Mutations in a minibinder against bacterial thioredoxin peroxidase

The binder covered a patch of bacterial thioredoxin peroxidase made up of one face of a helix, the loops around it and a little of a strand. Aromatic rings and small alanines lay there among charged and polar side chains. All structures were computed, and every effect reported here rests on a model's assessment of the interface rather than on measurement.

Target sequence: MSLVGKPAPAFTLEGYAQGEFTTASLEALRGKWVLLLFYPLDFTFVCPTEMLAFSADAPAFRERDCEIFGISVDSKYAHKAWVETPRENGGLGGRLDFPLLSDLPRHTARDYGVMLEDIGVALRGLFIIDPHGIVVHETTNLLAVGRSSQEALRTLKAFQYVAGHDDEVCPANWDEGQESVRTTPAGVASYLTGR

Starting binder, 79 residues: SDIAFIRELAAEDPEISDEVQGALLYVFANGLGDDDDISFEEFKKILLLDDEEEARRNYETFLRGLREVREYRRRRRRR

The two are predicted to dock like this:
């Protein structure tokens, strides 16, 4: 069942960030936006491309008060090894601009409905959680296709916009600075006739 | 692959802790696996370990795991 519109399942997970082992708790993130980036395994093919793409965009997320966390079934020690391994050896090149969290027992992937039990790894699940702890957006990819950090950022901007504008919605393909739609028959008509 | 073998080894052997698996992943991903000079001090730095007694126990298991991965690599090269 979709989590959209529901409280995000709680977690407290160990991880690796910025040269240190760390712990992250969803409860401690209240008041901020959170992007959870579930992925199957460290040291694979698609996963490093996603981590690096989201890392490159992490400042844009941070400017919008959104914290990014990668989550896989690997230990924090595997995360450290992966982050610190050079890119030519399949690693992340020494620096990642957000924590990687360890879901060794696989409980968090199960709670978020992204556990692929046959293989014992997470699907490519992405969740945007608002400052009240409510899931506003989720996507899930099978393992062969990586996700777009730019689309995640666009989606975050749209949900932040409507959170600040009660009588407006973001239309298809909306990006920041573009016209919204007022939630009245006249508002819809005005938007559609301008298209 | 070396990474896949290390994961299988850790899944099958409960003595291969998460610490030991992490050290093996680091060593073989970085091409250090054929080097007999992985010292105890280098091992501790790889894992950010502070507890000497725990580190020593993990180091002994790490050395055994290193040997097993080297044996796997040797067999693959000769196929």
């Amino acid at each position: 069942m979709s989590l959209v519109g529901k409280p995000a399942p709680a977690f407290t997970l160990e991880g690796y960030a910025q040269g240190e082992f760390t712990t992250a708790s969803l409860e401690a993130l209240r008041g901020k936006w959170v992007l959870l980036l579930f992925y199957p395994l460290d040291f694979t093919f698609v996963c490093p491309t996603e981590m690096l793409a989201f890392s490159a965009d992490a400042p844009a997320f941070r400017e919008r008060d959104c914290e990014i966390f990668g989550i896989s079934v690997d230990s924090k020690y595997a995360h450290k090894a992966w982050v610190e391994t050079p890119r030519e050896n399949g690693g992340l090149g020494g620096r990642l601009d957000f924590p990687l969290l360890s879901d060794l027992p696989r409980h968090t992937a199960r709670d978020y409905g992204v556990m692929l039990e046959d293989i014992g790894v997470a699907l490519r699940g992405l969740f945007i959680i608002d400052p009240h702890g409510i899931v506003v957006h989720e996507t899930t990819n099978l393992l062969a296709v990586g996700r777009s950090s730019q689309e995640a950022l666009r989606t975050l901007k749209a949900f932040q916009y409507v959170a600040g504008h009660d009588d407006e919605v973001c239309p298809a393909n909306w990006d920041e600075g573009q016209e919204s739609v007022r939630t009245t028959p006249a508002g819809v008509a005005s938007y559609l006739t301008g298209r | 692959s070396d990474i896949a073998f290390i994961r299988e080894l850790a899944a099958e052997d409960p003595e291969i802790s998460d610490e030991v698996q992490g050290a093996l992943l680091y060593v073989f991903a970085n091409g250090l696996g054929d080097d007999d000079d992985i010292s105890f001090e280098e091992f501790k730095k790889i894992l950010l370990l502070d507890d000497e007694e725990e580190a020593r126990r993990n180091y002994e298991t790490f050395l055994r795991g290193l040997r097993e991965v080297r044996e796997y690599r040797r067999r693959r090269r000769r196929r």

In the binder's first helix, Ile3 rested on target Phe43, while Arg7 touched target Leu41, hydrogen-bonded to the backbone of Asp42 and formed a salt bridge with Asp74. The second helix ran across target Ser75, Tyr77, Ala78, Ala81, Thr85 and Phe43. Binder residues 46 to 48, where the third helix gave way to a loop, met target Phe21, Tyr77 and Lys80. Each variant was compared with its parent, the best design up to that point.

By the model's reckoning, Ala29Tyr + Asn30His + Leu48Glu was a far weaker binder than the parent. Binder Ala29 had sat against target Phe43, Asn30 had hydrogen-bonded to target Thr85, and Leu48 had leaned on target Phe21 and Lys80. The variant could not be placed reliably, so crowding by the tyrosine and loss of the hydrogen bond were only possible causes.

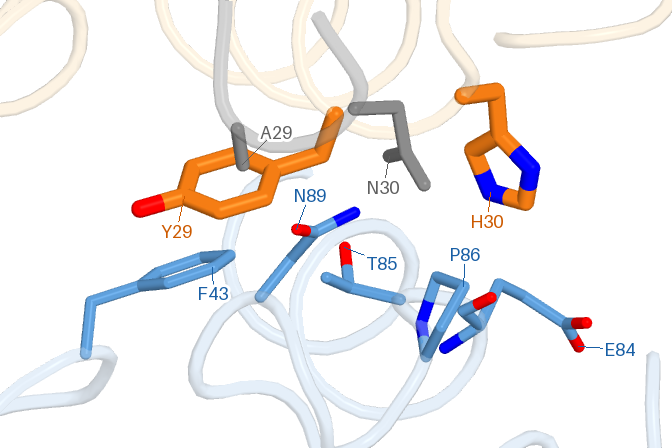
Ala29Tyr and Asn30His near target Phe43, Thr85 and Asn89, with old side chains in gray, new ones in orange and target residues in blue. The close-ups each come from a single predicted structure, whose polar contacts are dashed; only those that persist from model to model count as bonds in the text.

Introduced into this binder, Leu25Phe + Ala29Trp + Leu47His was a large setback for predicted binding. The original residues had touched target Ala78, Phe43 and Tyr77, respectively. No dependable arrangement emerged, perhaps because two bulky rings on one helix face held it away from the target.

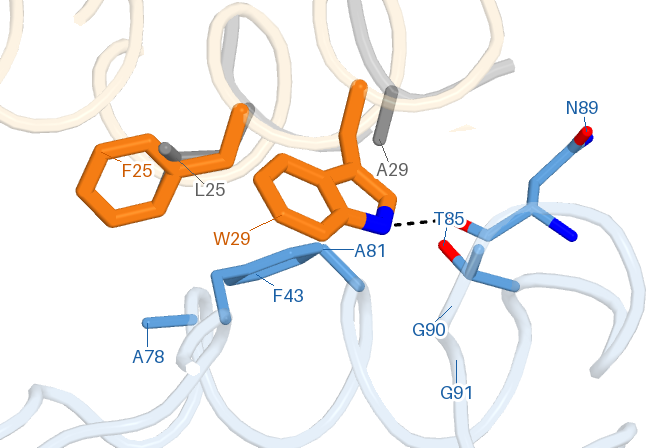
Ala29Trp and Leu25Phe beside target Phe43, Ala78 and Ala81.

With Ile3Tyr + Ala29Asp + Leu47Ile, binding dropped sharply, per the model. Binder Ile3 and Ala29 had both contacted target Phe43, and Leu47 had met target Tyr77. The new contacts were uncertain, but burying a carboxylate against a phenyl ring is generally costly and may have contributed.

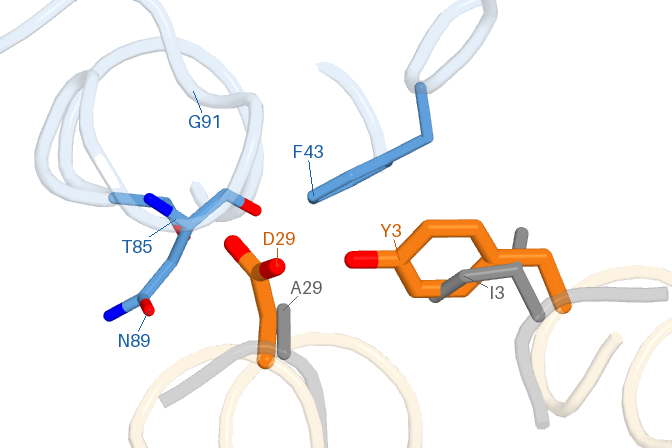
Ile3Tyr and Ala29Asp, overlaid on the parent's pose, near target Phe43, Thr85 and Asn89.

The model judged Glu19Ile + Leu25Ile a stronger binder than the parent. Binder position 19 kept its contact with target Tyr77, now through a nonpolar side chain, and position 25 shifted from target Ala78 to Phe43. Better hydrophobic cover for the two rings was a plausible reason, although neither mutation was tested alone. This variant became the parent.

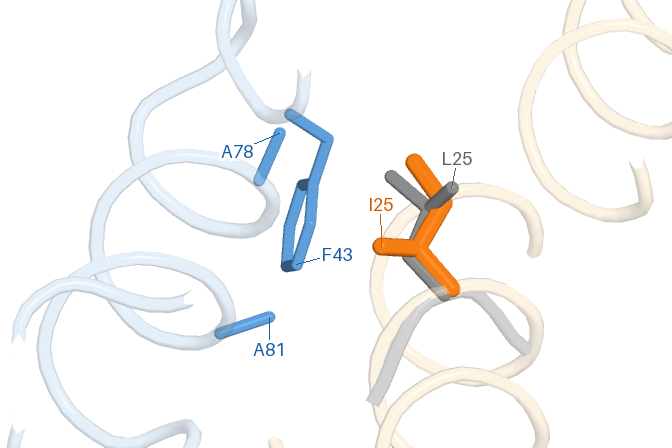
Leu25Ile with target Phe43, Ala78 and Ala81.

Tyr26Phe + Leu49Gly was a major setback for modelled binding. Phe26 still lay on target Ala81, while Gly49 gave up the leucine's faint touch on target Tyr77. Elsewhere, the hydrogen bond to target Asn89 passed from the binder's Ala29 backbone to Asn30, and packing against target Lys80 passed from binder Leu48 to Leu47. These modest exchanges did not explain so large a loss.

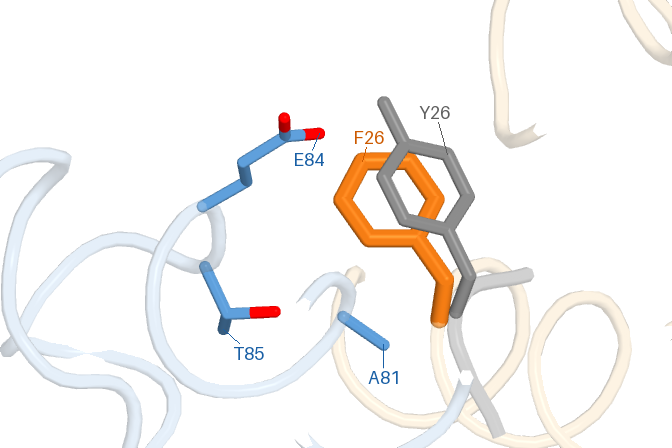
Tyr26Phe beside target Ala81, Glu84 and Thr85.

When Arg7Lys + Asp18Asn was tried, predicted binding fell steeply. Lys7 kept the hydrogen bond to the target's Asp42 backbone but lost the Asp74 salt bridge and the Leu41 contact. Asn18 stayed on target Ser75 and Tyr77 but left Leu104, which this parent had reached, and binder Ile25 picked up target Ala81. Lysine's single amine probably could not serve as many partners as arginine's broad guanidinium group, though the second mutation may also have mattered.

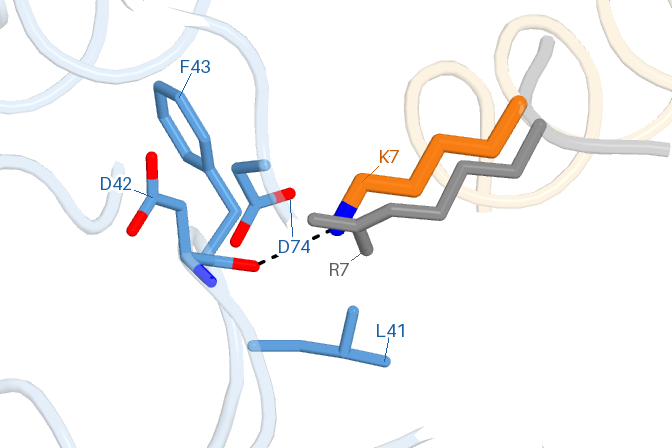
Arg7Lys among target Leu41, Asp42, Phe43 and Asp74.

Lys45Ser + Leu47Met came out of the calculation as a weaker binder than the parent. Ser45 lost the lysine's marginal contact with target Lys80, and Met47 lay against target Tyr77 as leucine had. The contacts offered little explanation, though serine's lower preference for helices might have played a part.

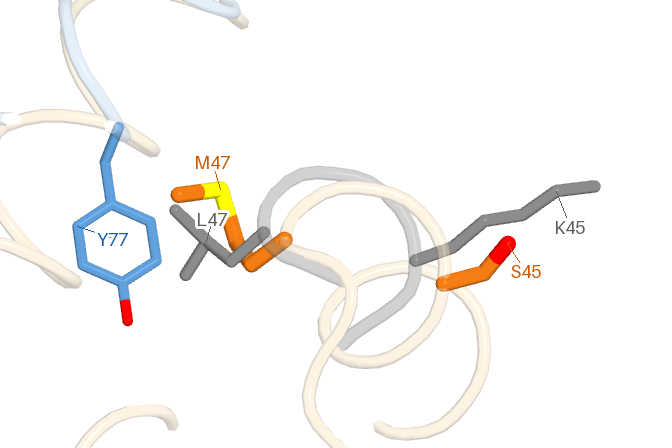
Leu47Met and Lys45Ser with target Tyr77.

Introducing Asp18Ser + Ala29Asp + Lys45Ile set computed binding far back. In the parent, Asp18 had met target Ser75, Tyr77 and Leu104, Ala29 had engaged target Phe43 and Asn89, and Lys45 had grazed target Lys80. The variant found no convincing placement, again consistent with a poor match between aspartate and the target's Phe43 ring.

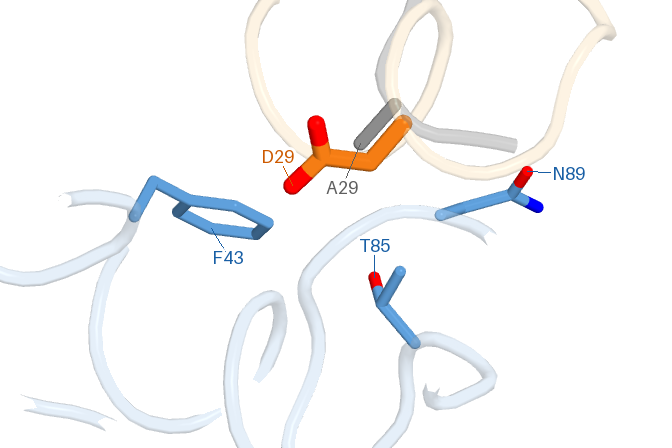
Ala29Asp, superimposed on the parent's pose, with target Phe43, Thr85 and Asn89.

With Asp18Arg + Ile25Ala + Leu47Gly, modelled binding dropped a long way, and the binder's position became uncertain. The mutations trimmed side chains that had covered target Phe43 and Tyr77 and reversed a charge beside target Ser75. Lost hydrophobic surface was one likely cost.

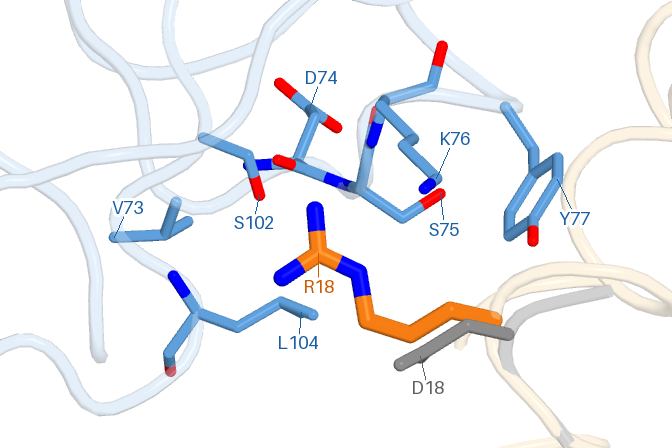
Asp18Arg, laid onto the parent's pose, near target Asp74, Ser75, Lys76, Tyr77 and Leu104.

By the model's estimate, Ala29Phe + Leu47Arg bound far more weakly than the parent. A large ring replaced the methyl group facing target Phe43, and a charge replaced the leucine on target Tyr77. No trustworthy complex resulted. Every replacement of binder Ala29 had been larger and had accompanied a steep loss, suggesting tight space, although none was made alone.

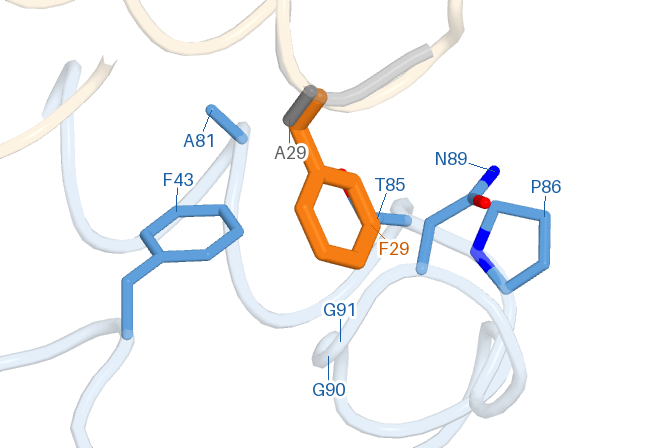
Ala29Phe, overlaid on the parent's pose, amid target Phe43, Ala81, Thr85 and Asn89.

Ile25Glu + Tyr26Phe + Leu47Ala was a severe setback for expected binding. The parent's residues had rested on target Phe43, Ala81 and Tyr77, respectively, and the variant's contacts could not be assigned. A charge at the nonpolar Phe43 contact was a reasonable suspect, but the other mutations could have shared the blame.

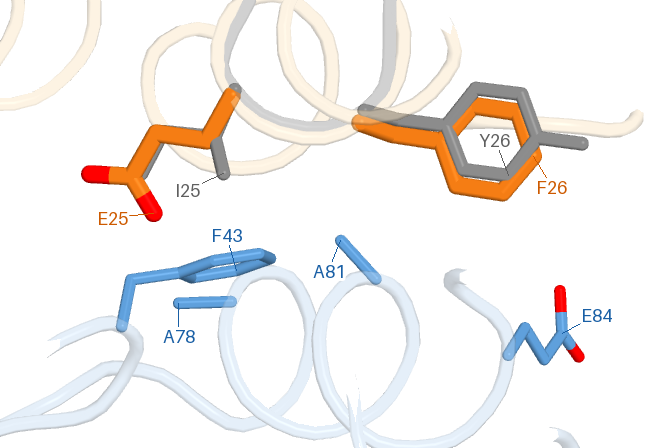
Tyr26Phe and Ile25Glu, placed on the parent's pose, near target Phe43, Ala78, Ala81 and Glu84.

When Gln21Glu + Leu63Arg + Arg78Ser was tried, binding rose, per the model. None of these binder positions held a steady contact with the target before or after, so the contacts did not account for the gain. An indirect effect on the binder's fold or charge distribution was possible. All three mutations were carried forward.

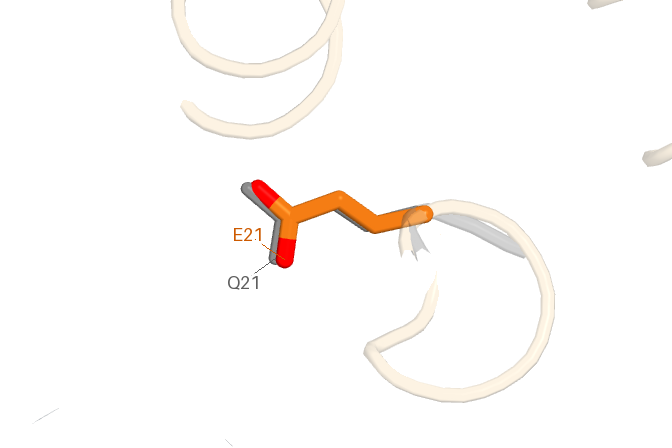
Gln21Glu on the binder, with no target residue near enough to be drawn.

The model rated Tyr26Phe + Lys45Met a much weaker binder than the new parent. Tyr26 had lain on target Ala81 and Lys45 had brushed target Lys80, but the variant had no well-defined position. All three variants containing Tyr26Phe had now fared badly, hinting that the hydroxyl mattered, although it had no identified hydrogen-bond partner on the target and was never removed in isolation.

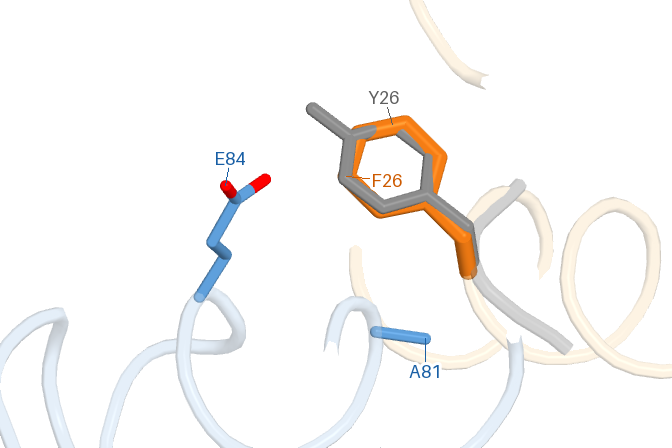
Tyr26Phe, superimposed on the parent's pose, beside target Ala81 and Glu84.

Introduced into the parent, Leu47Val + Leu48Gly was an improvement for predicted binding. The leucines had pressed against target Tyr77, Phe21 and Lys80, which their smaller replacements only skimmed. Binder Lys45 gained a backbone hydrogen bond to target Lys80, while Ala29 lost its own to target Asn89. Less bulk and a more flexible loop may have let the end of the third helix settle against target Lys80. This variant became the parent.

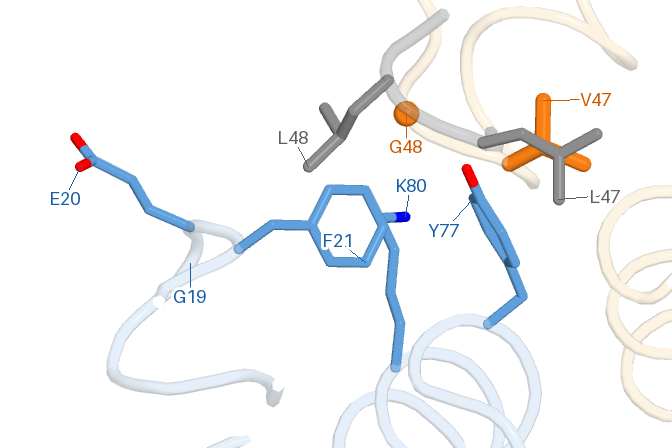
Leu48Gly and Leu47Val near target Phe21, Tyr77 and Lys80.

With Asp18His + Ile19Val, computed binding held roughly steady. His18 kept the contact with target Ser75 and traded Tyr77 for Leu104, while Val19 stayed on target Tyr77. The smaller branched side chain seemed adequate in this pairing, and the parent was retained.

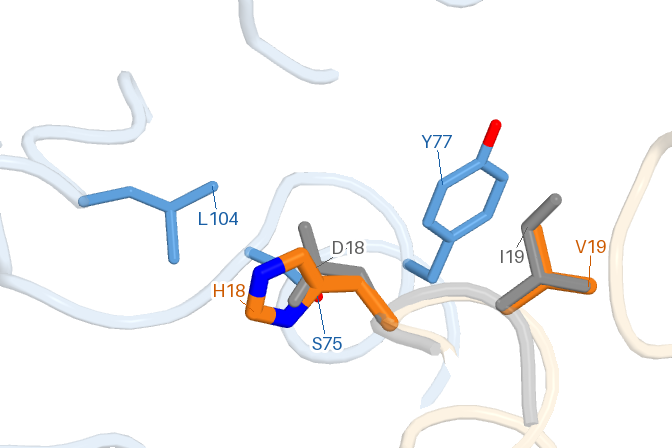
Asp18His and Ile19Val with target Ser75, Tyr77 and Leu104.

By the model's reckoning, Arg7Lys + Glu21Asn was a far weaker binder than the parent. This time Lys7 kept both the hydrogen bond to target Asp42 and the salt bridge to Asp74, but it again lost Leu41. Binder Asn21 gave up a glancing contact with target Ser75. Both lysine variants thus lacked the Leu41 packing, suggesting that arginine's shape mattered beyond its charge, though each carried a second mutation.

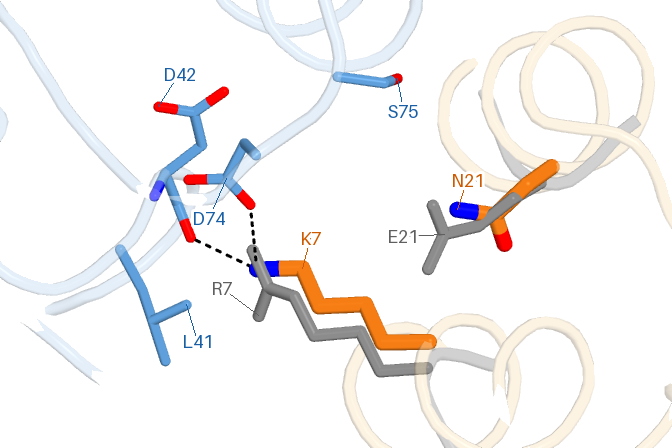
Arg7Lys and Glu21Asn near target Leu41, Asp42, Asp74 and Ser75.

The best design overall carried Glu19Ile + Gln21Glu + Leu25Ile + Leu47Val + Leu48Gly + Leu63Arg + Arg78Ser. Its predicted binding was far better than that of the starting binder, and its interface was modelled with confidence.

Final sequence: SDIAFIRELAAEDPEISDIVEGALIYVFANGLGDDDDISFEEFKKIVGLDDEEEARRNYETFRRGLREVREYRRRRRSR

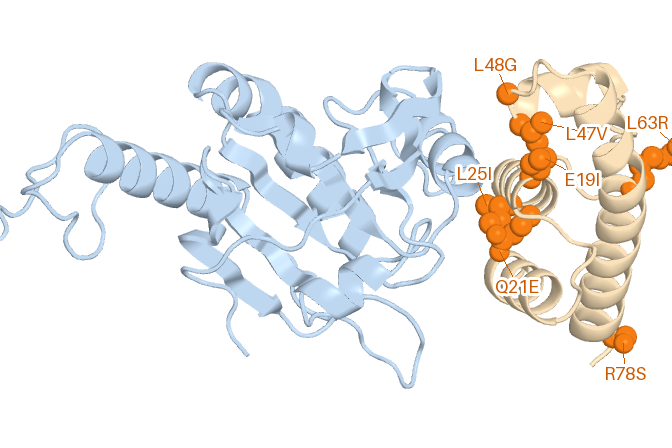
The whole final complex, with the target in pale blue, the binder in pale orange and side chains that differ from the start as orange spheres.

The predictions favored a binder that surrounded target Phe43 with aliphatic side chains, namely isoleucines at positions 3 and 25 and a small alanine at 29. They favored arginine at binder position 7 to span target Leu41, Asp42 and Asp74, and a branched nonpolar residue at 19 against target Tyr77, with aspartate or histidine tolerated at 18. Binder Tyr26 on target Ala81, Asn30 hydrogen-bonded to target Thr85, and backbone hydrogen bonds from positions 45 and 46 to target Lys80 completed the interface, with valine and glycine preferred over the leucine pair at 47 and 48. With the caution that mutations always came in groups, the predictions argued against bulk or charge at binder position 29, charge at 25, lysine at 7 and phenylalanine at 26.